Target: copper chaperone PCu(A)C from Sphingomonadaceae

Target sequence: MGVAAMALASCSPPKELSVDGAWVRLGAVTGRPAAAYFTVHGGPTPATLISATTDVAIRSEMHETMDKGGMSTMTPLAKVEIPANTDVAFAPGGRHVMLFDMNSGIKPADRVTLTFAFADGTRIINNATVVAAGTPVGK

Starting binder sequence: DLEEYEKAFKKIEKDFKKLLDESNINLSKDDEEFAFFLFEELFNKYFEDGKLSKEELKEEMKKIIKGFQ

Here is the predicted structure of the unmutated complex.
């Protein structure tokens, strides 16, 4: 009777489902929707993102922008599949979350809470930095 | 700064509205919001990047409008 516990030195730990890099860009004028951007890091099993919400906006919607055939289009996304071990980005020119009727007291440099809900009932909460319209992208 | 941004935005938005009017598209409320959202993303790129000429900006605005025809 004796179990030798061997510490396995692996190159990296298993990746878990997570969200980071969250930020919100305010609309160009008061009353216009803001946009939320972030990266979802897939864990060891596939996941499905079903919403991204915040208590400082009345509603939110996921969309995807595409340039195709000399046209720019925007399509609603009811859900976003997150493959295992895969990063899925929400970035300008691609996927985003429109935030409608954002609280007018929210100003650049404020932080707001984003809640990410997944189909299996998982909820991930992140703080997002608010930036002014016209703030450079690509950071 | 915000003042410079807002002044430039209002001028270019007027051009976008004119292009929309000239297109004779009947946009739903949702599609109108989406078109202006796309316009705002385009304007932010123009304002931040400085690599788009005003002529290129106009062509990109037409691509947005074409996406709703």
């Amino acid at each position: 009777m004796g179990v030798a516990a061997m510490a396995l030195a692996s190159c990296s730990p298993p990746k878990e489902l997570s969200v980071d890099g969250a930020w919100v860009r305010l609309g160009a004028v008061t009353g216009r929707p803001a946009a939320a951007y972030f990266t979802v890091h897939g864990g060891p099993t596939p996941a499905t993102l079903i919403s991204a919400t915040t208590d400082v906006a009345i509603r939110s919607e996921m969309h995807e922008t595409m340039d195709k055939g000399g046209m720019s289009t925007m399509t609603p996304l009811a859900k976003v599949e997150i493959p295992a071990n895969t990063d899925v980005a929400f970035a300008p020119g691609g996927r985003h979350v429109m935030l409608f009727d954002m609280n007018s007291g929210i100003k650049p440099a404020d932080r707001v809470t984003l809640t990410f809900a997944f189909a299996d009932g998982t909820r991930i909460i992140n703080n997002a930095t608010v930036v002014a319209a016209g703030t450079p992208v690509g950071k | 700064d915000l003042e410079e941004y807002e002044k430039a935005f209002k001028k270019i938005e007027k051009d976008f509205k004119k292009l929309l009017d000239e297109s004779n598209i009947n946009l739903s409320k949702d599609d109108e919001e989406f078109a202006f959202f796309l316009f705002e993303e385009l304007f932010n790129k123009y304002f931040e990047d400085g690599k788009l000429s005003k002529e290129e900006l106009k062509e990109e605005m037409k691509k947005i409008i074409k996406g709703f025809q």

All structures and binding effects described here are computed predictions, not experimental measurements.

## Variant 1: position 67

What does replacing G with M at binder position 67, in helix 3, do to binding?

Result: It weakens predicted binding, so the starting design remains the parent sequence. G67 only grazes target M71, S72 and T73, while methionine rests against the last two. However, binder K63 loses its backbone hydrogen bond with target S72, and binder L38 and E48 lose contacts too. The added bulk may disturb how the helix sits.

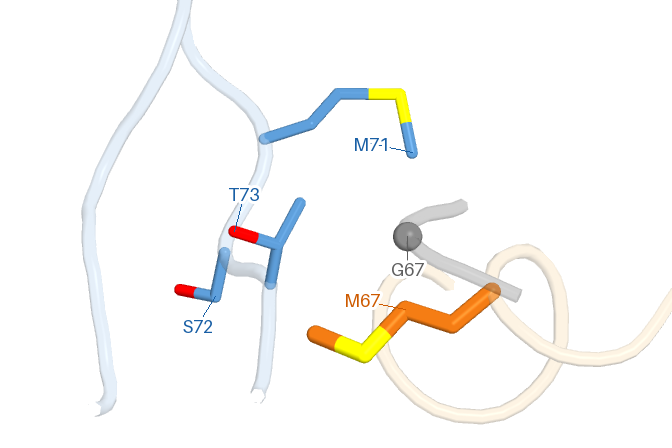
G to M at position 67, with the old residue gray, the new side chain orange and target M71, S72 and T73 blue. Dashes in these pictures mark polar contacts in a single prediction; some don't hold up in repeat predictions, and the text doesn't count them.

## Variant 2: position 64

Does I to L at position 64, in helix 3, reduce the binder's affinity for the target?

Result: Yes, it reduces predicted affinity, and I64 stays. Isoleucine brushes target S72, whereas leucine makes no lasting contact. Farther away, binder N44 leaves target R25, and binder E48 leaves target P136 and V137. Moving the side-chain branch may shift the helices against each other.

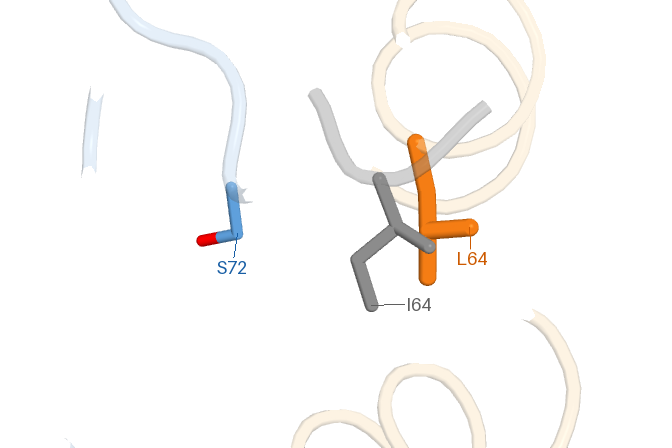
I to L at position 64, with target S72.

## Variant 3: position 38

Will the target be bound less tightly after L to W at binder position 38, in helix 2?

Result: Yes, less tightly in the prediction, so L38 stays. Both side chains lie against target T65, S72, T73 and M74, while the salt bridge to target R25 passes from binder E48 to E41. The larger ring finds no new partners, but the contacts do not clearly explain the loss.

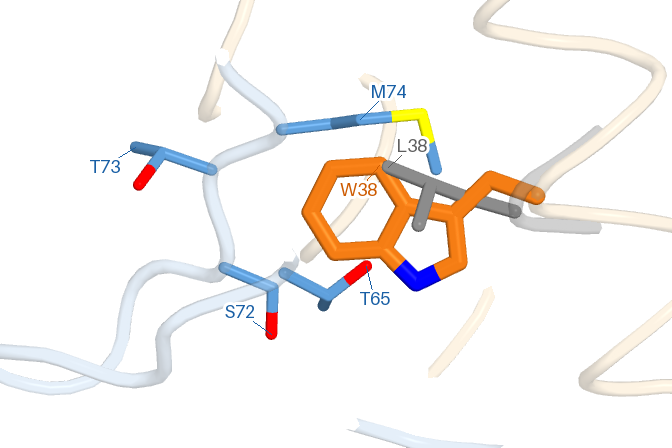
L to W at position 38, with target T65, S72, T73 and M74.

## Variant 4: position 40

What does E to W at binder position 40, in helix 2, do to binding?

Result: It greatly weakens predicted binding and is dropped. E40 hydrogen-bonds to the backbone of target A28 and forms a salt bridge with target R32. The variant cannot be placed reliably on the target, so its contacts are unknown. A bulky, uncharged ring probably cannot stand in for the carboxylate.

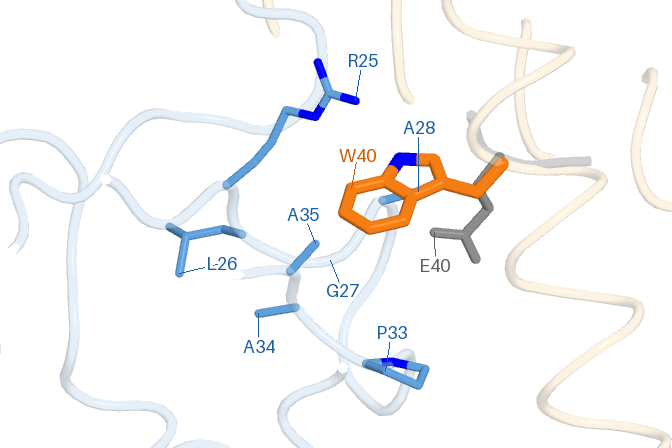
E to W at position 40, with target residues including R25, A28 and P33.

## Variant 5: position 34

Does F to I at position 34, in helix 2, reduce the binder's affinity?

Result: No, predicted affinity stays about the same, and the parent sequence keeps F34. The ring touches target H63, M74 and M98, while isoleucine reaches only M74. A smaller hydrophobic side chain seems sufficient here.

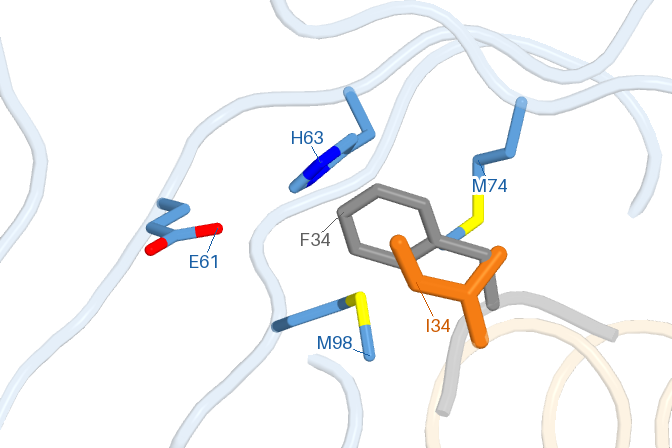
F to I at position 34, with target E61, H63, M74 and M98.

## Variant 6: position 9

Will the target be held less tightly after F to V at binder position 9, in helix 1?

Result: Yes, a looser hold is expected, and F9 stays. Phenylalanine covers target A28 and V29, but valine reaches only A28. Although binder E13 and G67 gain contacts, binder E40 loses its salt bridge to target R32. The ring may both cover this nonpolar patch and help position E40.

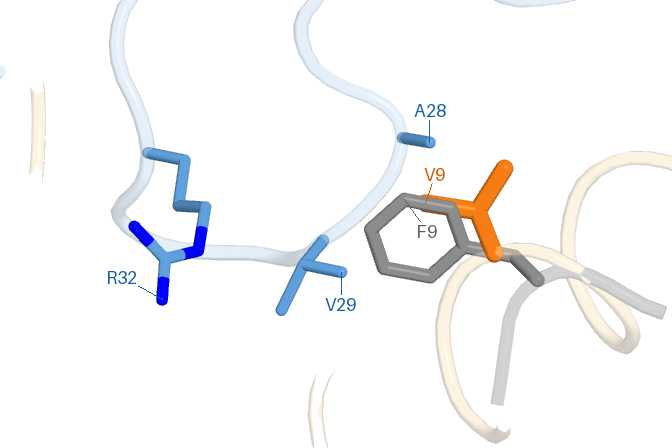
F to V at position 9, with target A28, V29 and R32.

## Variant 7: position 48

What does E to R at binder position 48, in helix 2, do to binding?

Result: It weakens modelled binding and is dropped. E48 forms a salt bridge with target R25, lies against target T135 and P136, and hydrogen-bonds to the backbone of target V137. Arginine keeps only the P136 contact. Binder E40 and E41 now pair with target R25, apparently without making up the difference.

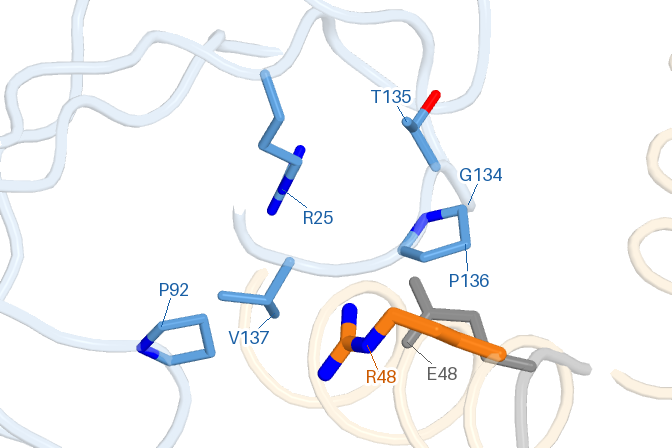
E to R at position 48, with target residues including R25, P136 and V137.

## Variant 8: position 48

Does E to M at position 48 reduce the binder's affinity?

Result: Yes, computed affinity falls, so E48 stays. Methionine touches target G134 and P136 but makes neither the salt bridge nor the hydrogen bond. Since neutral and positive replacements both do worse, losing glutamate's polar contacts is a likelier cause than charge repulsion alone.

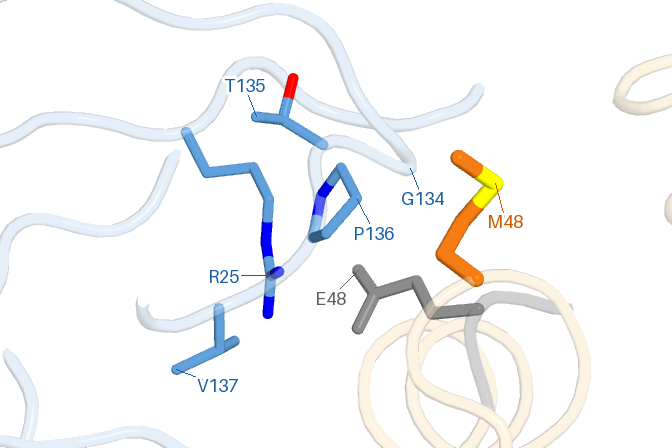
E to M at position 48, with target R25 and G134 through V137.

## Variant 9: position 33

Will the target be bound less tightly after E to D at binder position 33, in helix 2?

Result: No, it is predicted to be bound more tightly, and this variant becomes the parent sequence. The shorter acid keeps glutamate's contact with target F100 and adds target P33. Binder D30 gains a salt bridge to target R59, though it also nears the like-charged target E61, and binder E41 gains a hydrogen bond to target T65. Helix 2 may settle into a better fit, outweighing the lost salt bridge between binder E48 and target R25.

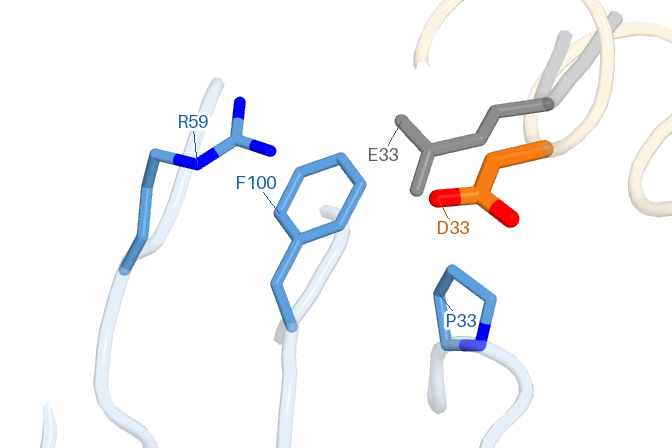
E to D at position 33, with target P33, R59 and F100.

## Variant 10: position 60

What does E to R at binder position 60, in helix 3, do to binding?

Result: Nothing notable; predicted binding holds steady, and E60 stays. Glutamate sits near the like-charged target D67. Arginine removes that pairing but finds no stable partner, suggesting that the repulsion costs little.

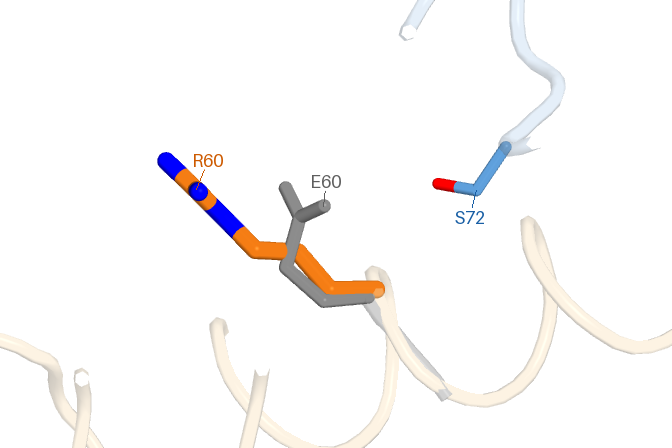
E to R at position 60, with target S72.

## Variant 11: position 64

With D33 now in the binder, does I to L at position 64 reduce affinity?

Result: Yes, it sharply reduces predicted affinity, and I64 stays. Both side chains merely skim target S72, but with leucine the backbone hydrogen bond between binder K63 and target S72 disappears. As in variant 2, contacts are lost at other positions, which points to an effect on the binder's own packing. The contacts alone do not explain the size of the drop.

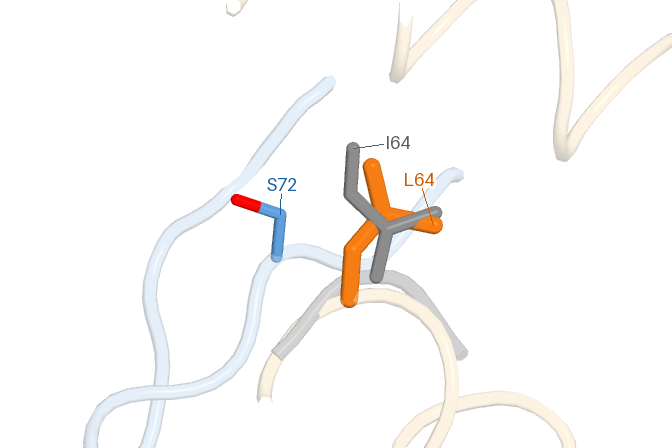
I to L at position 64, with target S72.

## Variant 12: position 40

Will the target be held less tightly after E to L at binder position 40?

Result: Yes, far less tightly in the model, so E40 stays. Leucine touches target A28 and A133 but cannot reproduce glutamate's hydrogen bond to A28 or its salt bridge to target R32. R32 gains binder D33 as a partner but loses binder E13, and binder Y5 and F9 also lose contacts. Together with variant 4, this suggests that nonpolar contact is a poor substitute for the acid.

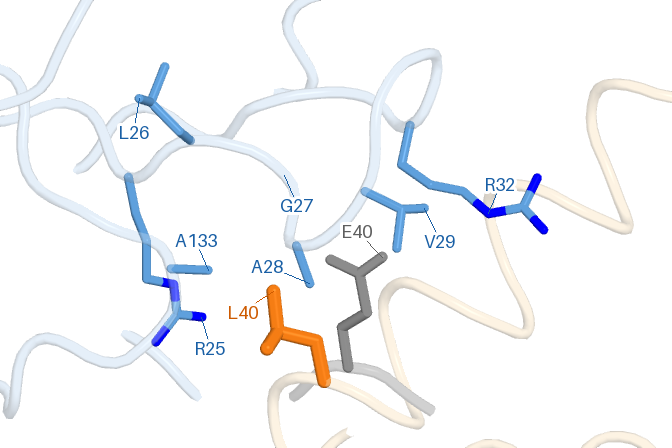
E to L at position 40, with target residues including A28, R32 and A133.

## Variant 13: position 63

What does K to Q at binder position 63, in helix 3, do to binding?

Result: It weakens computed binding, and K63 stays. Lysine lies along target G70 and M71, and its backbone hydrogen-bonds to that of target S72. Glutamine makes only glancing contact with these residues. Lysine's longer chain may help hold the two backbones together.

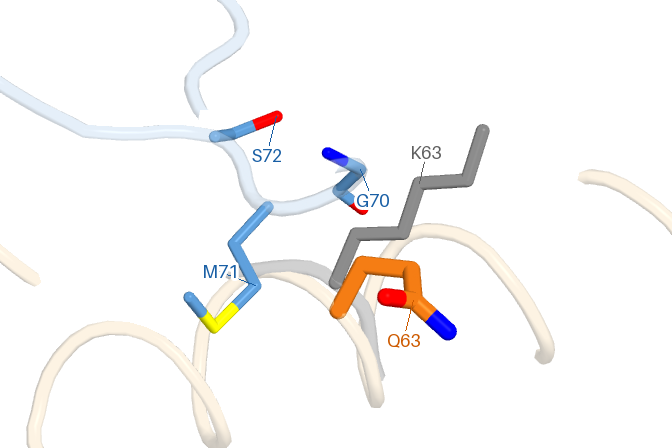
K to Q at position 63, with target G70, M71 and S72.

## Variant 14: position 30

Does D to W at position 30, in helix 2, reduce the binder's affinity?

Result: Yes, it lowers expected affinity, so D30 stays. Tryptophan rests against target R59 and removes the like-charge pairing with target E61, but gives up aspartate's salt bridge to R59. That bridge appears to be worth more.

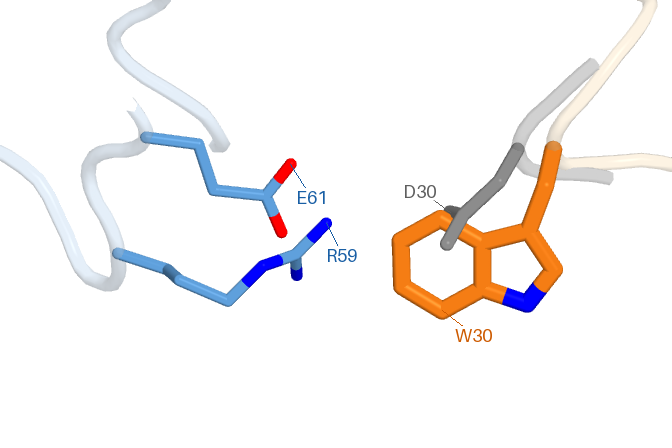
D to W at position 30, with target R59 and E61.

## Variant 15: position 41

Will the target be bound less tightly after E to H at binder position 41, in helix 2?

Result: Yes, weaker binding is predicted, and E41 stays. Glutamate hydrogen-bonds to target T65, while histidine instead leans on target P92 and G93. The new loop contact apparently does not repay the lost bond.

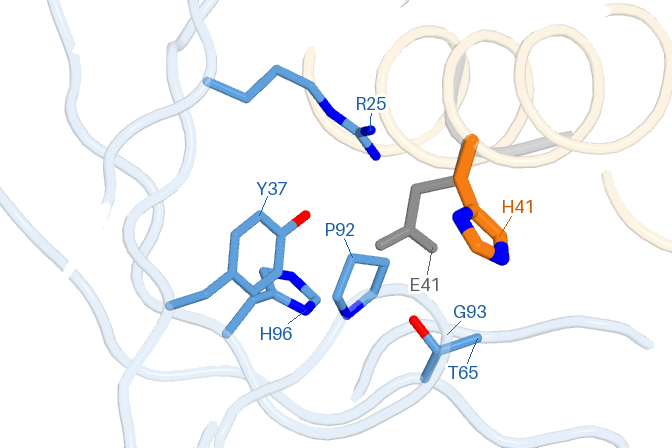
E to H at position 41, with target residues including T65, P92 and G93.

## Variant 16: position 2

What does L to Q at binder position 2, in helix 1, do to binding?

Result: It strengthens predicted binding, and this variant becomes the parent sequence. Leucine has no lasting target contact, while glutamine lightly brushes target A132, A133 and G134. A polar side chain may suit this edge of the interface, though such faint contacts do not establish the reason.

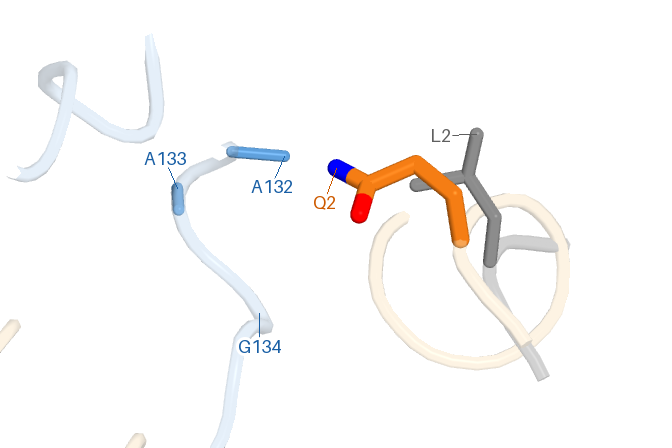
L to Q at position 2, with target A132, A133 and G134.

## The resulting design

The best design is variant 16, which carries E to D at position 33 and L to Q at position 2. It is predicted to bind far better than the starting design, with moderate confidence in the modelled interface.

Final binder sequence: DQEEYEKAFKKIEKDFKKLLDESNINLSKDDEDFAFFLFEELFNKYFEDGKLSKEELKEEMKKIIKGFQ

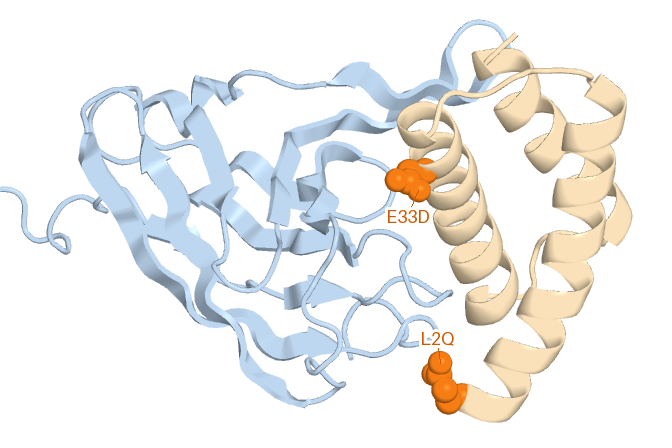
The final complex, with the target pale blue, the binder pale orange and the changed binder side chains Q2 and D33 as orange spheres.

## What the predictions favor

Helix 2 carries much of the modelled interface. Hydrophobic binder residues F34, F37 and L38 cover the target's strands around M74 and M98. Isoleucine is tolerated at 34, tryptophan is disfavored at 38, and 37 is untested. In helix 1, phenylalanine at 9 covers target A28 and V29 better than valine does.

Around this patch, the predictions favor well-placed acids on the binder: D30 for target R59, E41 for target T65, E48 for the backbone of target V137 and, above all, E40 for target A28 and R32. They also prefer the shorter acid at binder position 33 and polar glutamine at position 2.

In binder helix 3, they favor K63 alongside target G70 to S72, with isoleucine at 64 and glycine rather than methionine at 67, while the charge at 60 matters little. The replacements most worth avoiding are hydrophobic side chains at 40 and the seemingly mild I to L at position 64.